The target is a GNAT family protein from Phenylobacterium sp.

Target sequence: MITDPPQVHGFELRALEESDAPGLLDLFSDPEVCAFMDIEPLQTEFEALDIIDWAQAQAAQGVGVRWGVRQAGAPRLIGTVGFNRIERSRGRWGEIAYDLARDQWGRGVMSAILPAILARGFKDWELLRLEAMVTAGNTRSCTLLQRMGFRQEGVLARRGYWKGRAWDQLVFARLAD

Starting antibody Fv, with VH and VL each numbered sequentially: VH: EVQLEQSGAELMKPGASVKISCKATGYIDKLFAIEWIKQRPGHSLEWIGEIRFVNGKGYYNEKVKGKVTFTADASSNTAYMQLSSLTSEDSAVYYCARFHQGKSYWGQGTTLTVSS VL: DIELTQSPATLSVTPGDSVSLSCRASQSVRNGLHWYQQKSHESPRLLIKYASESSSGIPSRFSGSGSGTDFTLSINSVETEDFGVYFCQQLLKRHKTFGGGTKLDIK

The two are predicted to dock like this:
């Protein structure tokens, strides 16, 4: 199943479900978490349900997956991680994405999780390329991706449009060994 | 910014079926969904349900089970609501709407009159 | 299913009066409550979003307050164009519910 979670010591990953709406609201209600994302900070659970519905539709079509992240044994949703796109017909690549509650920043959480995500893409799904799109100015994400062996391949000027303006998007990629 | 344009007024006989359309123009994102709302004369607004464009899945108020079916055509950004087995209780103005991150966009309404 | 109870059902006022309209939810909706104005034969117009934030282009005499279960729409110095029906709407969950409305009549 595309939604089968990667196993990560110390963390529990589970595909997003409607019951995650309160936790997702708490995560994405923080403007700092949403600063470089294509969403405004959420104010209601139904706005979180919009995201969950989208993620579930992507998984049902086999073209993406998003897992909620918790510390092992803890009920609180502290982040999400997964693939915005999985391409297997006109290419063999995936676009990864991730986010984390602000109080979890600087603690190595995504550094601990992302290797399992890379293994899922490269080993389990036999993808040749993993990429990430990073909004210009998001230095935390750039640093993390470089640590995970990604290299910046370019800048797509004004590729994003949200929050009433255009945003440059940095293309990071890592190739299969 | 979204604009919603609904199909015109309908005069129907009891027992018939009718399909009301709602065409969206402007900014359409991956989370796009259309809400359907009923308002009988002199009454409050009643949420009928919503249709999500990403997968065509509808979510319905329990009170309209078996009465209403939602569909969507993503290529034309048009949502449809079909009402079946019409009765006089179905006479109302029907609105489509988009509620998104503190913004509220409404169609002009479609008046349905069911009379013998 | 979250029920919204509006009171009063009808309110008759003289232009210049200040009024408050109540909306009570059967369970907490946090700040996920909008206020609308609807005039005869028109679509609802969003006045107040998220309990207390003014929608774009709305006169400052309209304000909202409250959270959880008890919400108030205030109209400071009512004007003749303010008559109509006012609805609250909760958007906490997928099933979006509306209140029964308060009709504001001008004396």
């Amino acid at each position: 199943m595309i939604t089968d979670p990667p196993q990560v010591h110390g963390f529990e990953l589970r595909a997003l479900e409607e019951s995650d709406a309160p936790g997702l609201l708490d995560l994405f209600s923080d403007p700092e978490v949403c600063a470089f994302m294509d969403i405004e900070p959420l104010q209601t659970e139904f706005e979180a349900l919009d995201i969950i519905d989208w993620a579930q539709a992507q998984a049902a079509q086999g073209v993406g997956v998003r897992w909620g992240v918790r510390q092992a044994g803890a009920p609180r949703l502290i982040g999400t991680v997964g693939f915005n796109r999985i391409e297997r017909s006109r290419g063999r690549w995936g676009e990864i994405a991730y986010d984390l509650a602000r109080d979890q920043w600087g603690r190595g959480v995504m550094s601990a999780i992302l290797p399992a995500i890379l293994a899922r893409g490269f080993k389990d799904w036999e993808l040749l390329r993993l990429e990430a799109m990073v909004t210009a100015g998001n230095t935390r994400s750039c640093t993390l991706l470089q640590r995970m062996g990604f290299r910046q391949e370019g800048v797509l000027a004004r590729r994003g449009y949200w929050k009433g303006r255009a945003w440059d998007q940095l293309v990071f990629a890592r190739l299969a060994d | 910014e979204v604009q919603l344009e609904q199909s015109g007024a309908e005069l129907m006989k009891p027992g018939a079926s009718v399909k009301i359309s709602c065409k969206a123009t402007g900014y359409i994102d991956k989370l796009f969904a259309i809400e359907w709302i009923k308002q009988r004369p002199g009454h409050s607004l009643e949420w009928i349900g919503e249709i999500r464009f990403v997968n065509g899945k509808g979510y319905y108020n329990e009170k309209v089970k078996g009465k209403v079916t939602f569909t969507a055509d993503a290529s034309s950004n048009t949502a449809y609501m079909q009402l079946s087995s019409l009765t006089s209780e179905d006479s109302a103005v029907y609105y489509c709407a988009r509620f998104h991150q503190g913004k509220s966009y409404w169609g002009q309404g479609t008046t349905l009159t069911v009379s013998s | 299913d979250i029920e919204l109870t509006q009171s009063p059902a009808t309110l008759s006022v003289t232009p210049g009066d200040s009024v408050s309209l109540s909306c009570r939810a059967s369970q907490s909706v946090r700040n996920g409550l909008h206020w609308y104005q609807q005039k005869s034969h028109e679509s609802p117009r969003l006045l107040i979003k998220y309990a207390s934030e003014s929608s774009s282009g709305i006169p400052s005499r309209f304000s909202g307050s409250g959270s959880g279960t008890d919400f108030t729409l205030s109209i400071n110095s009512v004007e003749t164009e303010d008559f109509g029906v006012y609805f609250c709407q909760q958007l906490l969950k997928r099933h979006k519910t509306f209140g029964g409305g308060t009709k504001l009549d001008i004396k």

Every structure and every effect on binding described here is a computed prediction, not a measurement.

Suppose you order the variant with VH K30L and VL L91V. Should it bind better or worse than the template, the best design so far?

Prediction: Worse; binding drops. VH K30 in CDR-H1 rests against target W54, which leucine only grazes. VL L91 in CDR-L3 touches target F46 and makes a backbone hydrogen bond to target T44, while the shorter valine hardly reaches either. Both sites loosen, so either could be responsible.

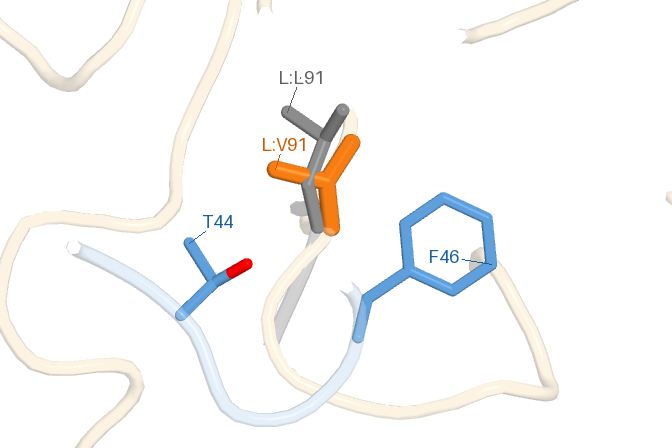
VL L91V beside target T44 and F46, with the old side chain in gray, the new one in orange and target residues in blue. Throughout, dashed lines are the polar contacts of just the one model drawn; the discussion ignores those that don't recur across predictions.

Would VL K93G strengthen the binder's grip on the target?

Prediction: No, binding stays roughly where it was. This CDR-L3 lysine forms a salt bridge with target E45, whereas glycine merely brushes target F46 and L49. The bridge seems dispensable, as charge pairs exposed to water often are. The starting design remains the template.

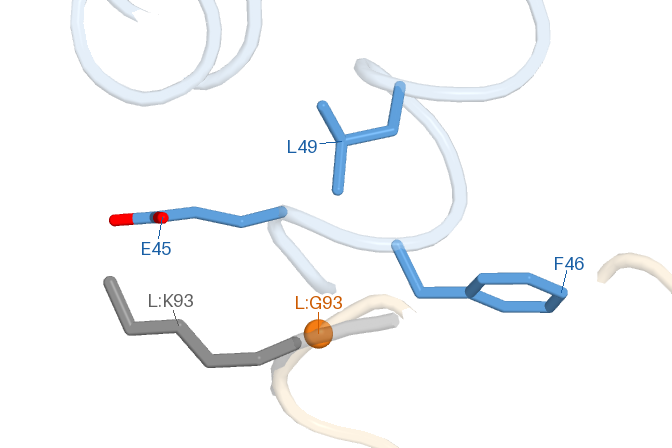
VL K93G with target E45, F46 and L49.

True or false: with VH E50N, VL Y50L and VL L91F, the binder no longer binds as well as the template.

Prediction: True, it binds less well. Asparagine removes the like-charge pairing of VH E50 with target D53, and VL F91 lies against target T44 and F46. But leucine in place of VL Y50, in CDR-L2, keeps only the contact with target Q43, losing T44 and a hydrogen bond to E47. A backbone bond from VL L92 to target E45 also goes. These losses may outweigh any relief from repulsion.

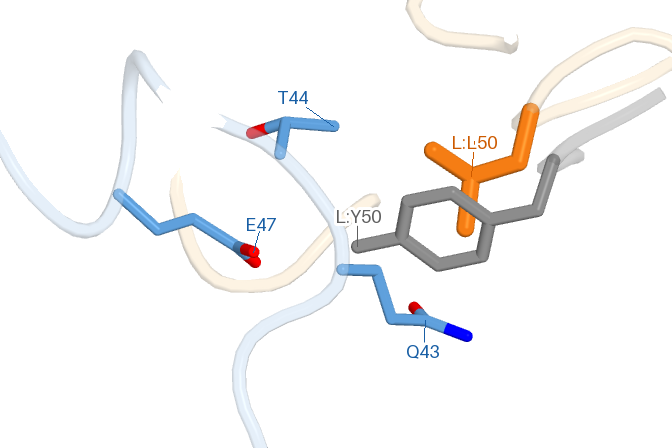
VL Y50L with target Q43, T44 and E47.

How is binding affected by VH R52Y?

Prediction: Negatively. VH R52 in CDR-H2 forms salt bridges with target D50 and D53, neighbors on one helix. Tyrosine hydrogen-bonds to both but is neutral, which suggests that this acidic pair prefers a positive charge.

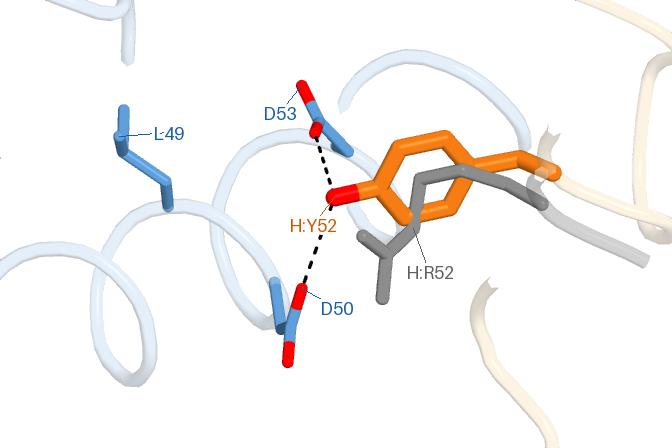
VH R52Y with target L49, D50 and D53.

Would the variant with VH K30W and VL Y50H bind better or worse than the template?

Prediction: Worse than the template. Tryptophan sits against target W54, as the lysine does. Histidine hydrogen-bonds to target Q43 but gives up the tyrosine's contacts with target T44 and E47. Its shorter reach is a plausible cause, though the loss of charge at VH 30 could matter too.

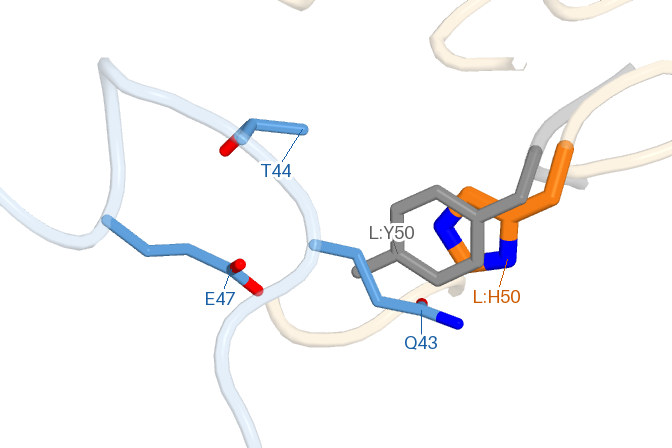
VL Y50H with target Q43, T44 and E47.

If you order the VH L31F variant, should you expect better or worse binding than the template's?

Prediction: Better; binding improves greatly. Both leucine and phenylalanine at this CDR-H1 position nestle against target D50, I51 and W54. The partners are the same, so the likely explanation is fit: a broad, flat ring may cover the nonpolar surface of I51 and W54 more fully. This variant becomes the template.

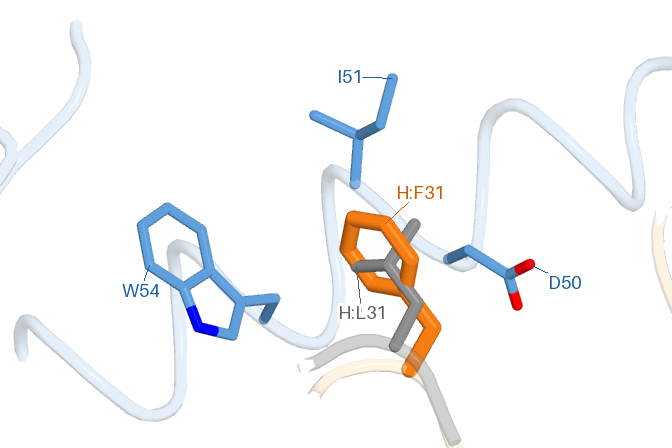
VH L31F with target D50, I51 and W54.

Would VL L91I together with VL K93Y tighten the binder's hold?

Prediction: No, it weakens the hold. Isoleucine touches target T44 but lacks the backbone hydrogen bond that VL L91 makes to it. VL K93 only skims target E45 and F46 in this template, and tyrosine does no more. VL N31 also loses its hydrogen bond to target Q43, so the cost may lie in polar contacts along this target loop.

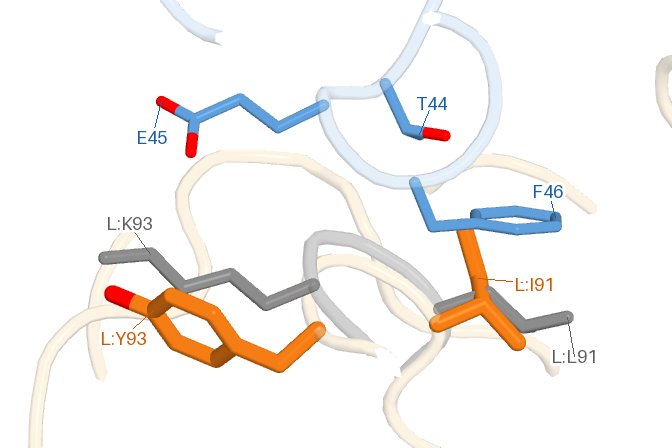
VL L91I and VL K93Y with target T44, E45 and F46.

True or false: with VH K30R and VL K96H, binding falls below the template's.

Prediction: True, it binds less well. Arginine keeps the contact with target W54 and adds a salt bridge to target D38. Histidine, in CDR-L3, leans on target F46 just as the lysine does. These contacts do not explain the drop.

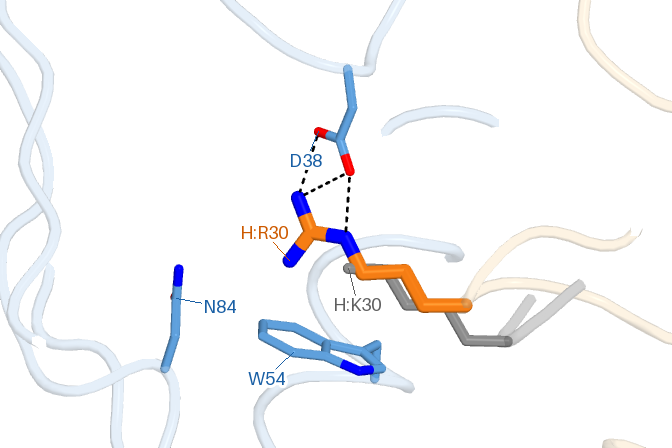
VH K30R with target D38, W54 and N84.

What do VL K93G and VL K96Q together do to binding?

Prediction: They improve it. Glycine, like VL K93, has only glancing contacts, and glutamine touches target F46 less than VL K96 does. Meanwhile VH F99 and VL L91 both come up against F46, so removing the lysines may let nonpolar side chains close around that ring. VL K93G alone made no clear difference on the earlier template, which hints at VL K96Q or the combination, but glutamine is not tested alone. Both changes join the template.

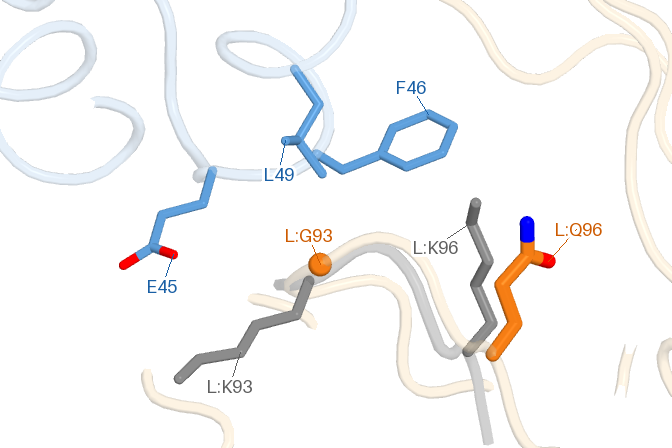
VL K93G and VL K96Q with target E45, F46 and L49.

Would the VL R30Q variant bind better or worse than the template?

Prediction: Neither; about the same. This CDR-L1 arginine only grazes target E45, and glutamine has no lasting contact with the target. A charge so peripheral apparently contributes little, and the template keeps its arginine.

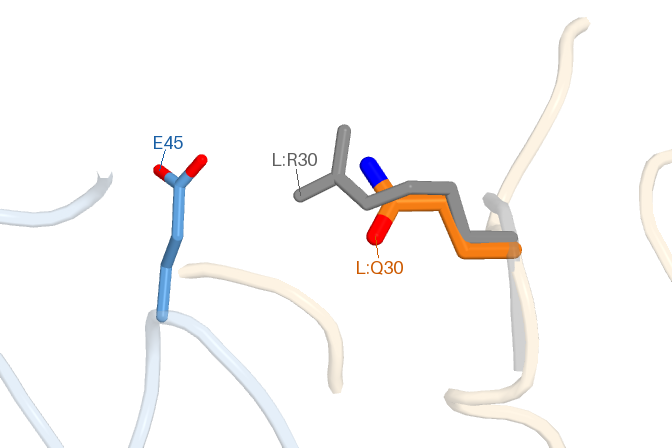
VL R30Q with target E45.

Say you order the variant with VH G102R and VL L91I. Should it bind better or worse than the template?

Prediction: Worse; binding drops. VH G102 in CDR-H3 just brushes target E47, while arginine reaches target Q43 and hydrogen-bonds to the backbone of target P41. Isoleucine keeps the leucine's contact with target F46. However, VH F99 comes away from F46 and VL Y50 from target T44, so the new side chains may disturb their neighbors.

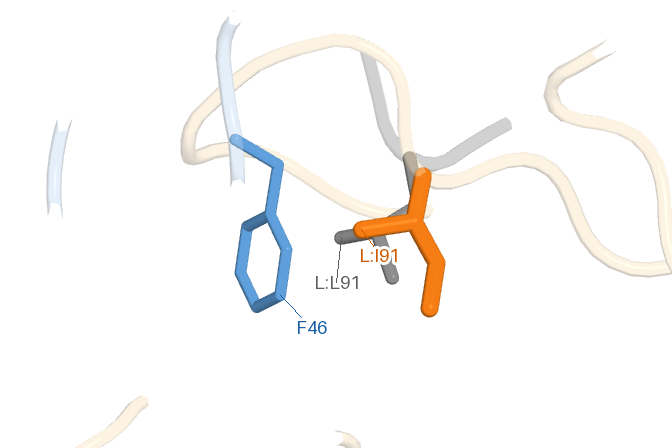
VL L91I with target F46.

Would VL L91Y give the binder a stronger grip?

Prediction: No, it weakens the grip. Tyrosine meets target F46 as leucine does, but VH F99 loses its own contact with that ring. With only one change here, the drop belongs to the tyrosine, whose bulk probably crowds the site.

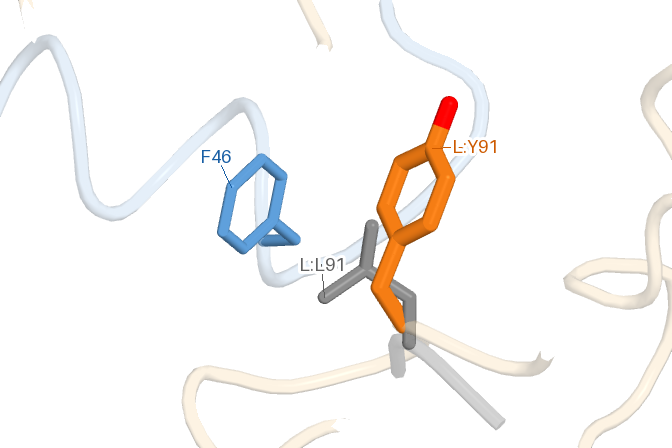
VL L91Y with target F46.

True or false: with VH R52K, VL L91A and VL L92W, the binder no longer holds the target as well as the template.

Prediction: False; it binds better now. Lysine preserves the arginine's salt bridges to target D50 and D53. Tryptophan keeps the contact of VL L92 with target T44 and its backbone hydrogen bonds to target E45 and F46, and it also spreads onto target L25 and E45. Alanine largely withdraws from F46, which VH E35 now touches. A small residue at VL 91 may make room for the tryptophan, but no change is isolated. All three enter the template.

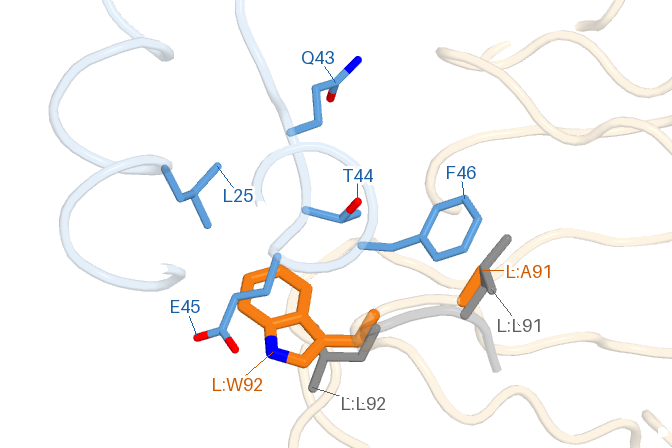
VL L92W and VL L91A with target L25, Q43, T44, E45 and F46.

How does binding respond to VH F31I, VH V54S and VL E53K?

Prediction: Negatively. VH F31 now spans target I39, D50, I51 and W54, and isoleucine retains only W54. Serine in CDR-H2 keeps the valine's backbone hydrogen bond to target Q61 but loses target A57. VL 53 scarcely meets target Q43 with either charge. Given the earlier gain from VH L31F, the missing ring is the leading suspect.

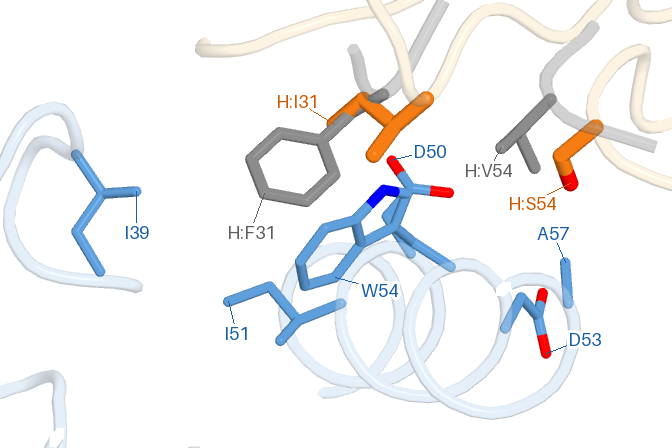
VH F31I and VH V54S with target I39, D50, I51, D53, W54 and A57.

Would the variant with VH Y59R, VH F99Y and VL Y50Q bind better or worse than the template?

Prediction: Far worse than the template. Arginine trades a hydrogen bond to target D53 for salt bridges to target E18 and D53 and a contact with L49. VH 99 in CDR-H3 shifts from target F46 to Q43 and T44, and glutamine at VL 50 loses the hydrogen bond to target E47. CDR-H2 also loses contacts with target A57 and Q61, while VH E50 sits near the like-charged target D50. The new bridges apparently cannot offset so broad a rearrangement.

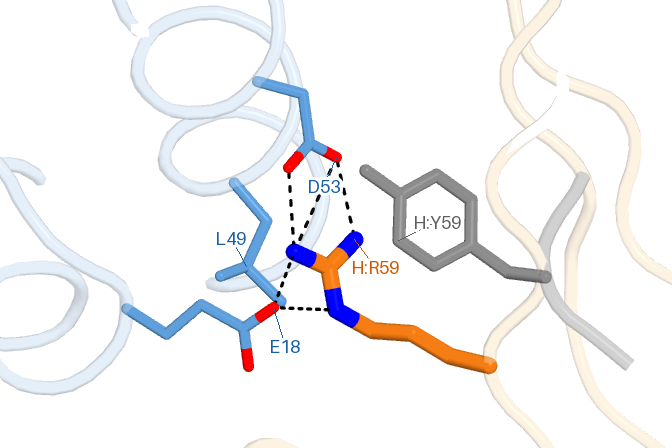
VH Y59R with target E18, L49 and D53.

The best design overall carries VH L31F and R52K with VL L91A, L92W, K93G and K96Q. Its modelled interface is confident, and it is predicted to bind far better than the start.

Final sequence: VH: EVQLEQSGAELMKPGASVKISCKATGYIDKFFAIEWIKQRPGHSLEWIGEIKFVNGKGYYNEKVKGKVTFTADASSNTAYMQLSSLTSEDSAVYYCARFHQGKSYWGQGTTLTVSS VL: DIELTQSPATLSVTPGDSVSLSCRASQSVRNGLHWYQQKSHESPRLLIKYASESSSGIPSRFSGSGSGTDFTLSINSVETEDFGVYFCQQAWGRHQTFGGGTKLDIK

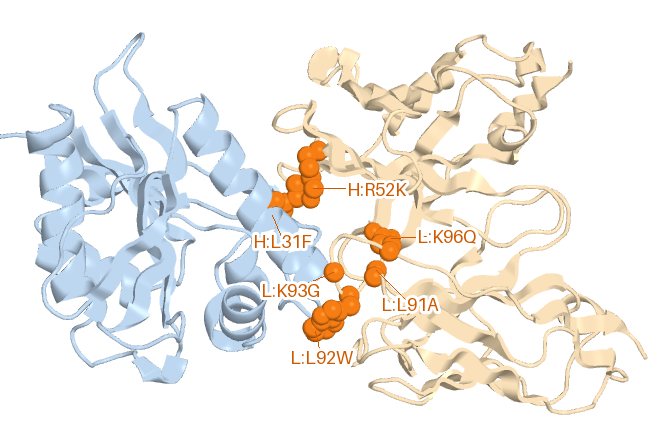
The final complex, with the target in pale blue, the binder in pale orange and the side chains that differ from the start as orange spheres.

For this target, the predictions favor well-placed aromatic rings. The clearest case is phenylalanine at VH 31, against target I39, I51 and W54. With less direct evidence, they favor tryptophan at VL 92 reaching target L25, alongside a small residue at VL 91, and phenylalanine at VH 99 against target F46. Glycine at VL 93 and glutamine at VL 96 suit that neighborhood as a pair.

They also favor a positive side chain at VH 52, facing target D50 and D53, and tyrosine at VL 50, hydrogen-bonded to target E47. VL R94 bridges target E18 and D53 in both the starting and final designs, though it is never varied.

Avoid tyrosine at VH 52 or VL 91, and be wary of replacing VH K30 or VL Y50, since every variant that does so is predicted to bind worse, always with other changes present. Salt bridges alone are a poor guide: the one from VL K93 is expendable, and new ones from VH 30 or VH 59 come with no predicted gain.